# Charge Beside Grease: Designing a Binder for a PEP Mutase-Like Enzyme

The target is a 2-methylisocitrate lyase-like enzyme of the PEP mutase family, from Actinomycetes. The sequence used here may be only one domain of it.

Target sequence: MLNARTDTYFGGVTGDPFDETVERALRYIEAGADCIFVPGVVEADTIRRLAAAIPAPLNIVAGLANTIDTLTLFSLGVTRVSLGGSLARAALSLVERAGRELLLSGTLGFLDGAISYAELQRRFDQ

The chosen site poses two chemical problems side by side. One part is polar: an exposed strand, Arg80 to Ser82, with Asn3 and Arg5 nearby and a glycine turn at Gly84 and Gly85. The other is greasy: helices offering Leu87, Ala88, Ala91, Leu92 and Phe124, with Arg123 at the edge. A binder has to satisfy both at once.

The starting design is a 63-residue minibinder.

Starting binder: RIIVRDDNSIYIRLPDPGKIIDVLNVDGDDDDDDDDDGEINRAFAPLMARMFRWLQKEEDKQQ

Modelled complex:
Amino acid sequence: MLNARTDTYFGGVTGDPFDETVERALRYIEAGADCIFVPGVVEADTIRRLAAAIPAPLNIVAGLANTIDTLTLFSLGVTRVSLGGSLARAALSLVERAGRELLLSGTLGFLDGAISYAELQRRFDQ
Amino acid sequence: RIIVRDDNSIYIRLPDPGKIIDVLNVDGDDDDDDDDDGEINRAFAPLMARMFRWLQKEEDKQQ
Repeated sequence: MLNARTDTYFGGVTGDPFDETVERALRYIEAGADCIFVPGVVEADTIRRLAAAIPAPLNIVAGLANTIDTLTLFSLGVTRVSLGGSLARAALSLVERAGRELLLSGTLGFLDGAISYAELQRRFDQ
Repeated sequence: RIIVRDDNSIYIRLPDPGKIIDVLNVDGDDDDDDDDDGEINRAFAPLMARMFRWLQKEEDKQQ
């Protein structure tokens, strides 16, 4: 499966990137791309317009340029939503908060809501 | 349905045909940046994949 990426929303395009993005997407589709990936789009209305104009599955990354939830992105016409490194980044954010809490107060508040050790072991089958 | 690949990449296939969430991809092809997300994702993938495999098994029990 070919997921063709275009970086037109990261700058380097004079004027509104929308038309250039669609033109590149059409050329990629003609060349055999199965999906078009357009990172860096912030506005939901722009995503809706891209999905309507590009006659192929559209991939949008969530959690970086936009924080639009996945159900909303699918309703805008997006077919594939990627999270990039955001799940790992969220996990590292908890690690940072835990470290700061230990350094500043020594409390264990970061354990609130955590899976118990015994339960985690059962889920992992050892 | 949660799918965990042999390389520990994780995605969710939704009931709506063709709708996919790429939760964590170890090769970085579908990321917003170049290489850094791929390296971090590869480091976390083994543990996260184990949790998502468990979650799919729990989901299957409710079927």

One of its strands, residues 20 to 22, pairs with the target's strand backbone. A loop rich in aspartates crosses the polar region, and a long helix lies over the greasy one. All structures here, and every gain, loss or tie, are computational estimates, not measurements.

Each mutant is compared with the running best. If it does better, it becomes the new running best; if not, its swaps are dropped.

## Ile20 to Glu, Asp22 to Val, Met48 to Phe, Lys57 to Arg

Q: What happens when two strand residues and two helix residues change together?

A: The set is predicted to be advantageous, and all four swaps carry forward. Glu20 keeps the strand's backbone pairing and adds a salt bridge with the target's Arg80, while Val22 gives one up. On the helix, Phe48 reaches Ala88 and Ala91 as well as Leu87, and the Arg57 side chain hydrogen-bonds to the backbone of Arg123. A plausible contributor is Phe48, whose larger nonpolar ring suits a greasy patch, but the swaps are not separated.

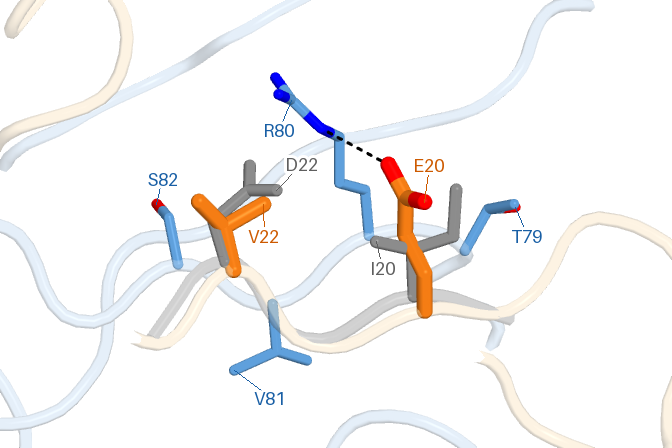
Asp22 to Val and Ile20 to Glu beside the target's Thr79, Arg80, Val81 and Ser82, with the old side chains in gray, the new ones in orange and the target in blue. Only one of the repeated predictions is pictured each time, with dashes for its possible hydrogen bonds; the discussion ignores those that don't recur across predictions.

## Leu14 to Asp, Val22 to Asp, Gly38 to Leu, Phe44 to Met

Q: Can the strand take its aspartate back while a loop residue and two helix residues also change?

A: This mutant is predicted to be tolerated, with no real change, so the running best stays. Asp22 regains its salt bridge with Arg80, and Asp14 loses Leu14's contact with Phe74. Met44 still covers Ala88 and Leu92, perhaps because it is also a sizeable nonpolar side chain. Leu38 touches nothing on the target.

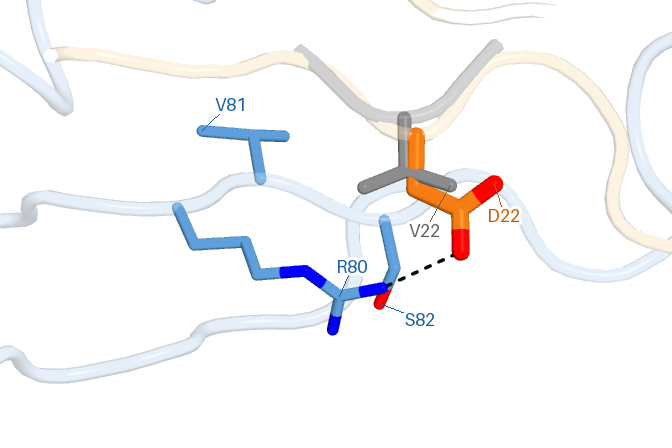
Val22 to Asp beside the target's Arg80, Val81 and Ser82.

## Asp31 to Pro, Asp33 to Val, Ile40 to Leu

Q: What if two of the loop's aspartates become nonpolar, along with a reshaped side chain on the helix?

A: The modelled interaction gets stronger, and these three swaps join the running best. Pro31 now packs against the target's Asn3 and Arg5, and its backbone hydrogen-bonds to Arg5. Val33 settles on Gly84 and Leu40 on Ala88, where the old residues made only slight contact. Nonpolar side chains probably lose less than aspartates do when they are packed against a surface, though the credit can't be divided.

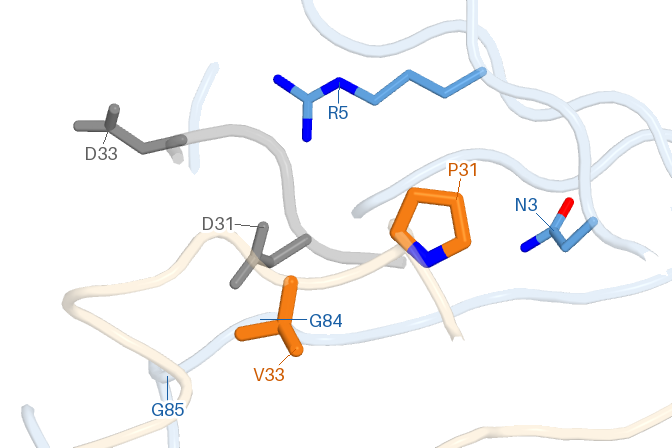
Asp31 to Pro and Asp33 to Val near the target's Asn3, Arg5, Gly84 and Gly85, with the old binder laid onto the new pose.

## Val22 to Asp, Pro31 to Asp, Phe48 to Met

Q: How does the design respond when strand, loop and helix each return to an earlier residue?

A: Predicted binding is weaker. Asp22 and Asp31 both form salt bridges with Arg80, but Asp30 and Asp32 lose theirs, so the charge pairing is largely reshuffled. Met48 keeps Leu87 and gives up Ala88 and Ala91. That smaller greasy contact may be part of the cost.

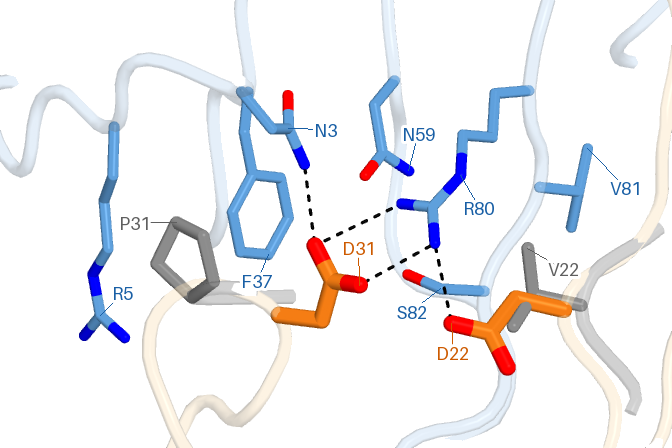
Val22 to Asp and Pro31 to Asp among the target's Asn3, Arg5, Phe37, Asn59, Arg80, Val81 and Ser82.

## Asn25 to His, Leu47 to Ile, Trp54 to Tyr

Q: Are these three conservative-looking swaps, one in a loop and two on the helix, interchangeable with the originals?

A: Together they are computed to be unfavorable. His25 and Ile47 change little at the interface, and Tyr54 still packs on the target's Arg123. Tyrosine is smaller than tryptophan, which may matter here. Contacts also slip elsewhere, including Asp32's salt bridge with Arg80, and the model doesn't show which swap is responsible.

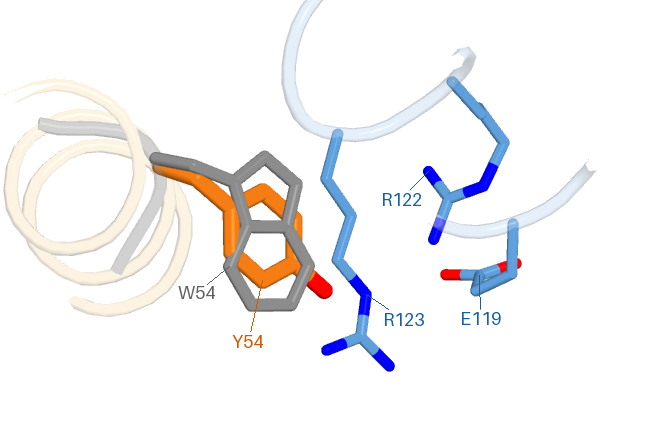
Trp54 to Tyr near the target's Glu119, Arg122 and Arg123.

## Asp30 to His, Pro31 to Glu, Arg50 to Leu

Q: Can the loop move its negative charge along by one residue while the helix loses an arginine?

A: The combination is predicted to be damaging. Glu31 does find Arg80, but His30 loses Asp30's salt bridge with that arginine and its hydrogen bond to Asn3. Leu50 still packs on Phe124 without the hydrogen bond Arg50's side chain made to its backbone. One likely factor is that histidine lacks aspartate's negative charge.

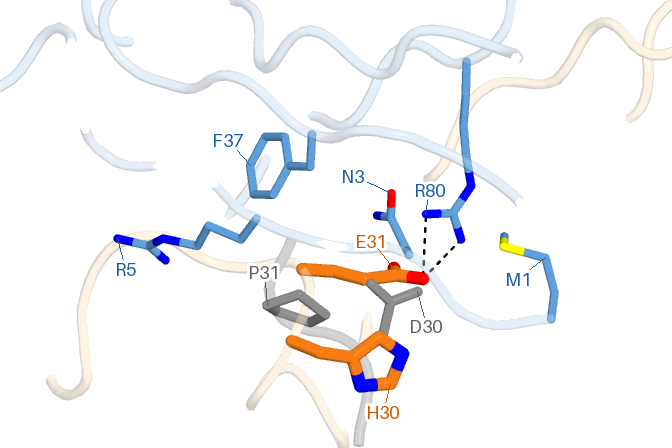
Pro31 to Glu and Asp30 to His around the target's Met1, Asn3, Arg5, Phe37 and Arg80.

## Pro31 to Asp, Val33 to Asp, Arg57 to Lys

Q: Does the loop work as well with both aspartates restored, and the helix with lysine at its far end?

A: No, the modelled interaction gets weaker. Asp31 keeps its backbone hydrogen bond to the target's Arg5 but loses the packing on Asn3 and Arg5, and Asp33 no longer rests on Gly84. Lys57 still hydrogen-bonds to the target, now through the backbone of Gln126. The lost nonpolar loop contacts are the likelier problem.

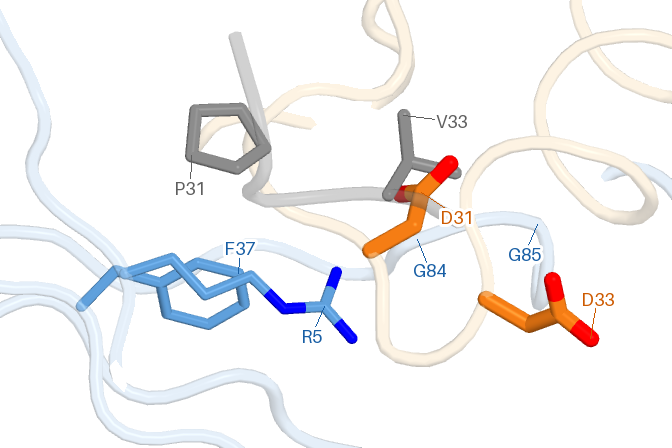
Pro31 to Asp and Val33 to Asp near the target's Arg5, Phe37, Gly84 and Gly85, with the old binder laid onto the new pose.

## Asp32 to Phe, Asp37 to Thr, Phe44 to Glu

Q: What if a loop acid turns aromatic, an acid at the helix start turns neutral and a helix aromatic turns acidic?

A: Predicted binding is far weaker. Phe32 loses the salt bridge with Arg80 and the packing on Ser82. Thr37 packs on Gly84 but drops the side-chain hydrogen bond to Gly85's backbone. Glu44 keeps Ala88 and loses Leu92. A charged group placed against a greasy patch is a probable cost, though the three swaps arrive together.

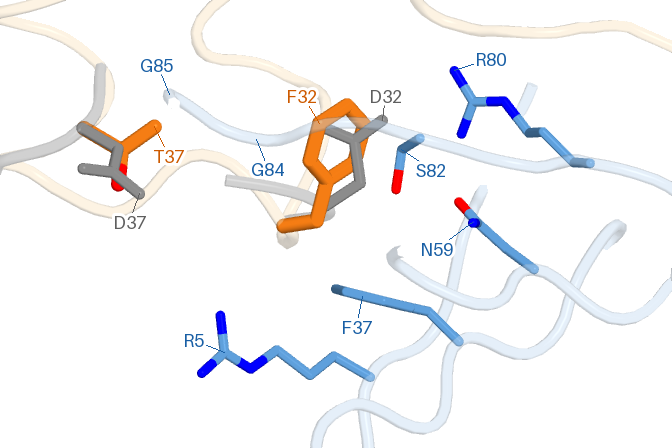
Asp32 to Phe and Asp37 to Thr among the target's Arg5, Phe37, Asn59, Arg80, Ser82, Gly84 and Gly85.

## Asn41 to Val, Arg50 to Leu, Trp54 to Asp

Q: How much do three changes along the helix matter?

A: A great deal, since the set is computed to be strongly unfavorable. Val41 and Leu50 lose side-chain hydrogen bonds to the backbones of Gly84 and Phe124, as neither side chain can form them. Asp54 gains a salt bridge with Arg123 but also sits near Glu119, which carries the same charge. The lost hydrogen bonds are one reasonable explanation.

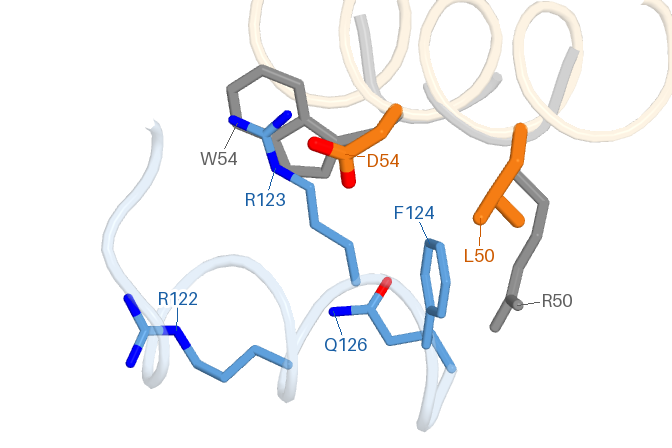
Trp54 to Asp and Arg50 to Leu near the target's Arg122, Arg123, Phe124 and Gln126.

## Val22 to Met, Asp37 to Leu, Trp54 to Asp, Arg57 to Gln

Q: Can a larger strand residue go with three changes on the helix?

A: This mutant is predicted to be severely damaging. Met22 keeps all of Val22's contacts, so the visible losses lie on the helix. Leu37 lacks the hydrogen bond to Gly85's backbone, and Gln57 has no steady partner. Asp54 again pairs with Arg123, yet that doesn't rescue the design, perhaps because aspartate can't replace tryptophan's broad aromatic surface.

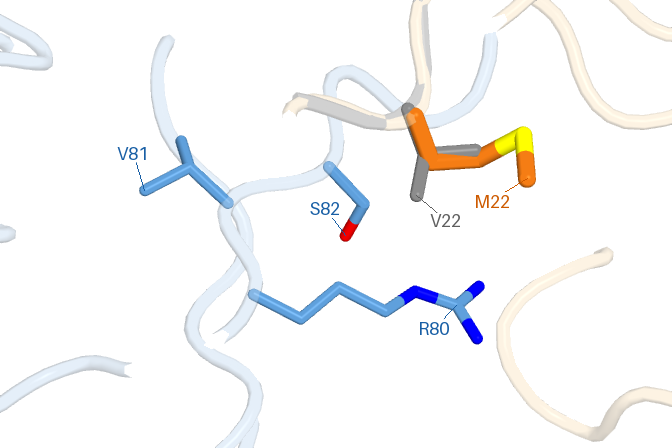
Val22 to Met beside the target's Arg80, Val81 and Ser82.

## Leu14 to Met, Val22 to Leu, Asp32 to Glu, Phe48 to Tyr

Q: What do four close relatives of the original residues do, two of them in loops, one on the strand and one on the helix?

A: They make predicted binding weaker. Met14 and Leu22 hold the old contacts. Glu32 swaps the salt bridge with Arg80 for a hydrogen bond to Ser82. Tyr48 gains a side-chain hydrogen bond to Leu87's backbone but loses Ala91. Tyrosine's polar hydroxyl may fit this greasy patch less well than plain phenylalanine.

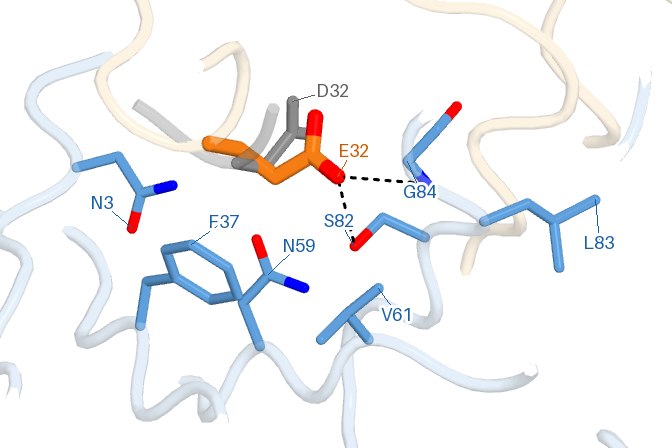
Asp32 to Glu around the target's Asn3, Phe37, Asn59, Val61, Ser82, Leu83 and Gly84.

## Val33 to Ser, Phe44 to Met, Phe48 to Asn

Q: Will the design accept a small polar loop residue and two new side chains on the helix's greasy face?

A: The modelled interaction gets much weaker. Ser33 makes a backbone hydrogen bond to the target's Arg5 in place of packing on Gly84. Met44 keeps Ala88 but not Leu92, and Asn48 scarcely meets Leu87. Putting polar asparagine where phenylalanine was is a likely contributor, since Met44 was tolerated in an earlier mutant.

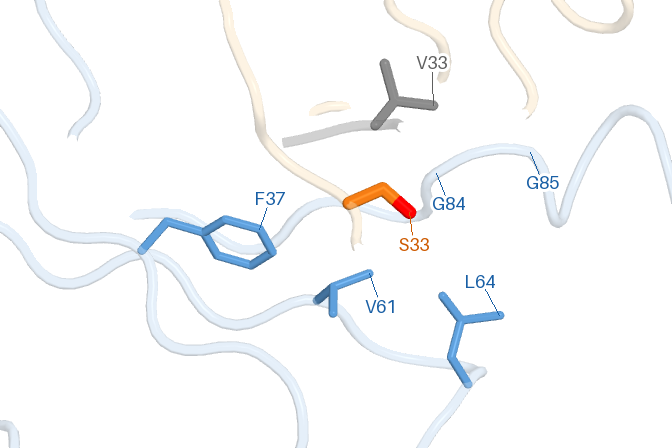
Val33 to Ser near the target's Phe37, Val61, Leu64, Gly84 and Gly85.

## Gly18 to Ile, Asp32 to Asn, Val33 to Ala, Arg50 to Asn

Q: Three loop swaps and one on the helix: can hydrogen bonds stand in for charge?

A: As a group, these swaps are predicted to be damaging. Asn32 forms hydrogen bonds to Asn59 and Ser82 but, being uncharged, can't keep the salt bridge with Arg80. Ala33 no longer reaches Gly84, and Asn50 loses the hydrogen bond to Phe124's backbone. Ile18 adds nothing steady. The missing charge may explain part of the drop.

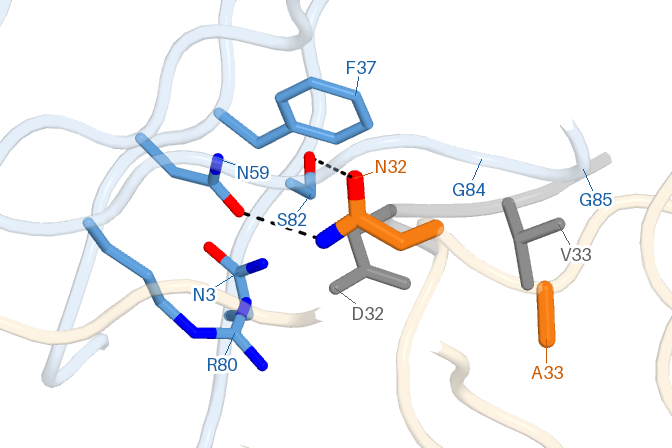
Asp32 to Asn and Val33 to Ala among the target's Asn3, Phe37, Asn59, Arg80, Ser82, Gly84 and Gly85.

## Glu20 to Trp, Asn25 to Asp, Asp30 to Leu, Arg50 to Ile

Q: What follows when the strand gains a bulky aromatic, two loop residues change and the helix loses its arginine?

A: Predicted binding falls sharply. Trp20 keeps the backbone pairing with Thr79 and Val81 but not the contacts with Arg80. Leu30 also loses its salt bridge there, along with the hydrogen bond to Asn3. Ile50 packs on Phe124 without Arg50's hydrogen bond. Removing negative charge from around Arg80 is a likely, though unproven, cause.

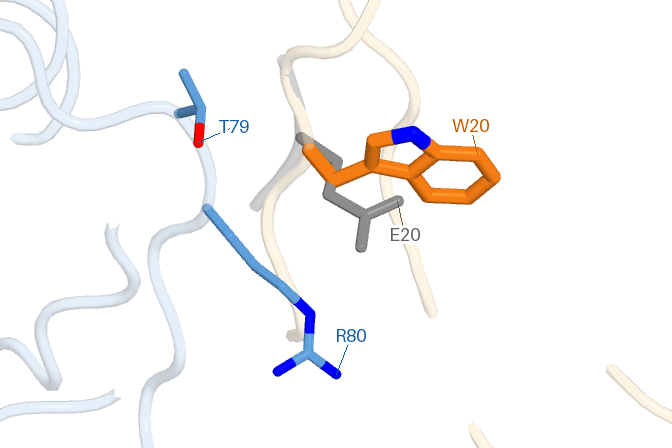
Glu20 to Trp beside the target's Thr79 and Arg80.

## Arg5 to Val, Asn8 to Asp, Asp27 to Asn, Gly38 to Leu

Q: Can swaps at four binder positions with no steady target contact make any difference?

A: Yes, this mutant is computed to be favorable, and its swaps enter the running best. None of the four, including the binder's own Arg5, touches the target before or after. Contacts do appear elsewhere: Asp37 pairs with Arg89, Asp32 hydrogen-bonds to Ser82 and Phe52 packs on Leu87. The swaps may act through the binder's own fold, but the contacts can't confirm it.

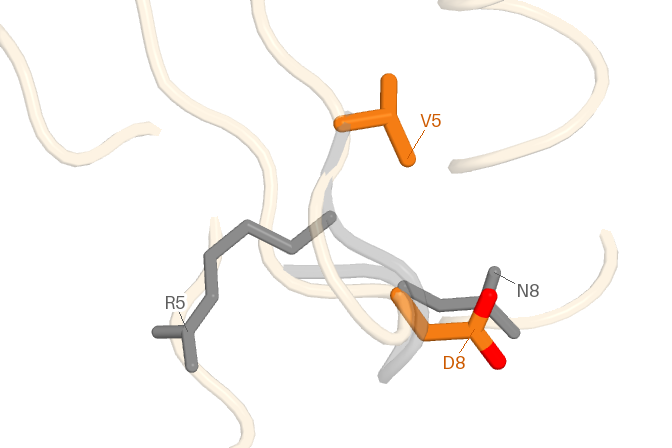
Arg5 to Val and Asn8 to Asp on the binder, with the old binder laid onto the new pose and no target residue close enough to be drawn.

## Arg1 to Gly, Leu14 to Asp, Glu59 to Gln

Q: Does trimming the edges of the binder cost anything?

A: Predicted binding is essentially unchanged, so the running best stays. Gly1 loses a faint contact with Leu71, Asp14 loses the packing on Phe74, and residue 59 has no steady contact either way. This greasy edge appears to contribute little.

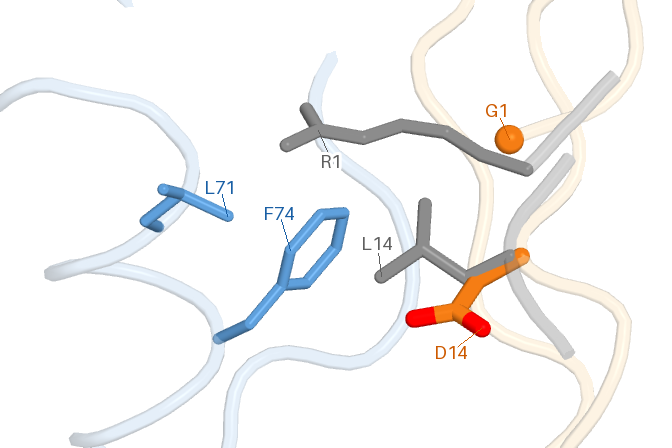
Leu14 to Asp and Arg1 to Gly near the target's Leu71 and Phe74.

## Leu14 to Gly, Glu20 to Ser, Arg57 to Lys

Q: Can a loop contact, a strand salt bridge and a helix arginine all be simplified at once?

A: They can, as the set is predicted to be tolerated with no clear gain or loss. Gly14 leaves Phe74, and Ser20 loses Arg80 but keeps the backbone pairing. Lys57 still hydrogen-bonds to Gln126's backbone, probably helped by keeping arginine's positive charge. The running best is retained.

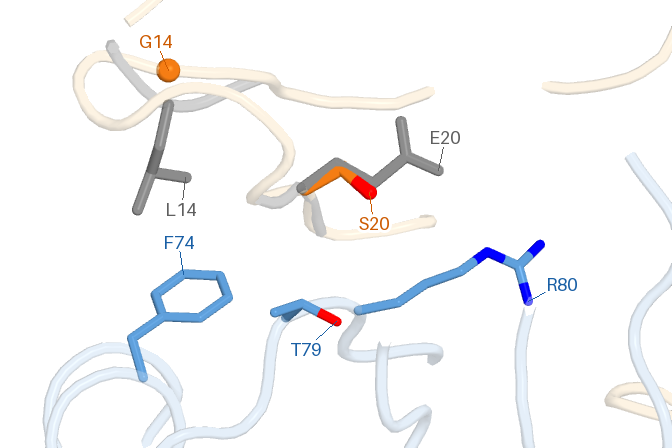
Glu20 to Ser and Leu14 to Gly near the target's Phe74, Thr79 and Arg80.

## Val23 to Thr, Asp37 to Thr, Arg57 to His

Q: What if a strand residue and two helix residues are replaced by threonine, threonine and histidine?

A: The modelled interaction gets weaker. Thr37 packs on Gly84 but loses the hydrogen bond to Gly85's backbone and the salt bridge with Arg89, which an uncharged side chain can't form. His57 loses its hydrogen bonds, and Asp32 lets go of Arg80. Thr23 changes little, so the loss of Asp37 is a reasonable suspect.

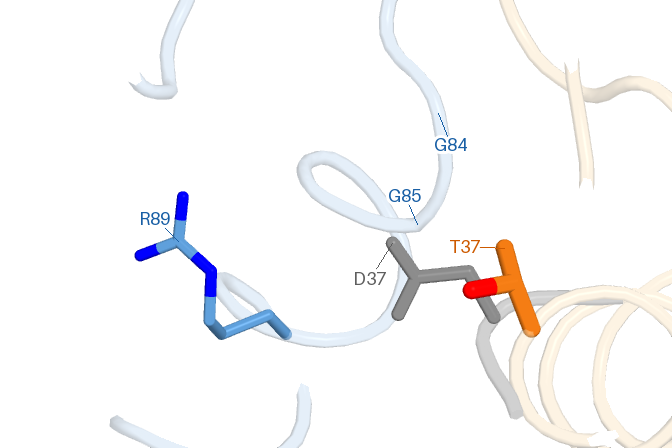
Asp37 to Thr near the target's Gly84, Gly85 and Arg89.

## The overall best

The overall best is the mutant that brought in Val5, Asp8, Asn27 and Leu38, on top of the swaps carried forward before it. Its predicted binding is far stronger than the starting design's, and its modelled interface is confident. Whether it binds in reality is unknown.

Final binder: RIIVVDDDSIYIRLPDPGKEIVVLNVNGDDPDVDDDDLELNRAFAPLFARMFRWLQREEDKQQ

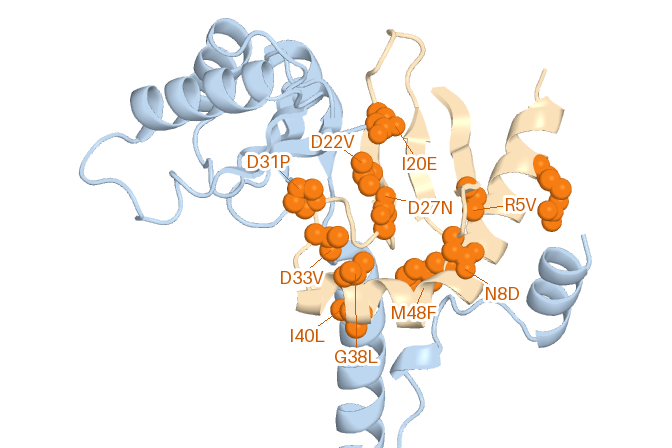
The whole final complex, with the target in pale blue, the binder in pale orange and the side chains that differ from the start shown as orange spheres.

## What this target wants from a binder

The predictions favor a strand that pairs with the backbone of Thr79, Val81 and Leu83. The side chains there have some freedom: serine is tolerated at 20 in place of glutamate, and aspartate at 22 in place of valine. Tryptophan at 20 appears only in a much weaker mutant, alongside other swaps.

Around Arg80, they favor aspartate at both 30 and 32. Every replacement tried at either position came in a weaker mutant, even glutamate at 32, though never alone. Between and beside these acids, Pro31 and Val33 suit nonpolar packing on Asn3, Arg5 and Gly84; polar or charged replacements there also coincide with losses.

At the start of the helix, Asp37 is worth keeping for Gly85 and Arg89, and Asn41 for Gly84, although Asn41 was tested only once. Further along, the greasy patch calls for large nonpolar side chains: phenylalanine at 48, and phenylalanine or possibly methionine at 44. Avoid placing polar or charged groups against it.

Near the helix's far end, Arg50 and Trp54 look valuable, since every mutant lacking either one is predicted to be weaker. A salt bridge from Asp54 to Arg123 did not make up for the missing tryptophan. Position 57 seems to want a positive charge, with arginine or lysine acceptable.

Position 14 can be spared, as both aspartate and glycine are tolerated there. Finally, residues far from the interface deserve attention too: one group of them came with a predicted gain that the contacts alone don't explain.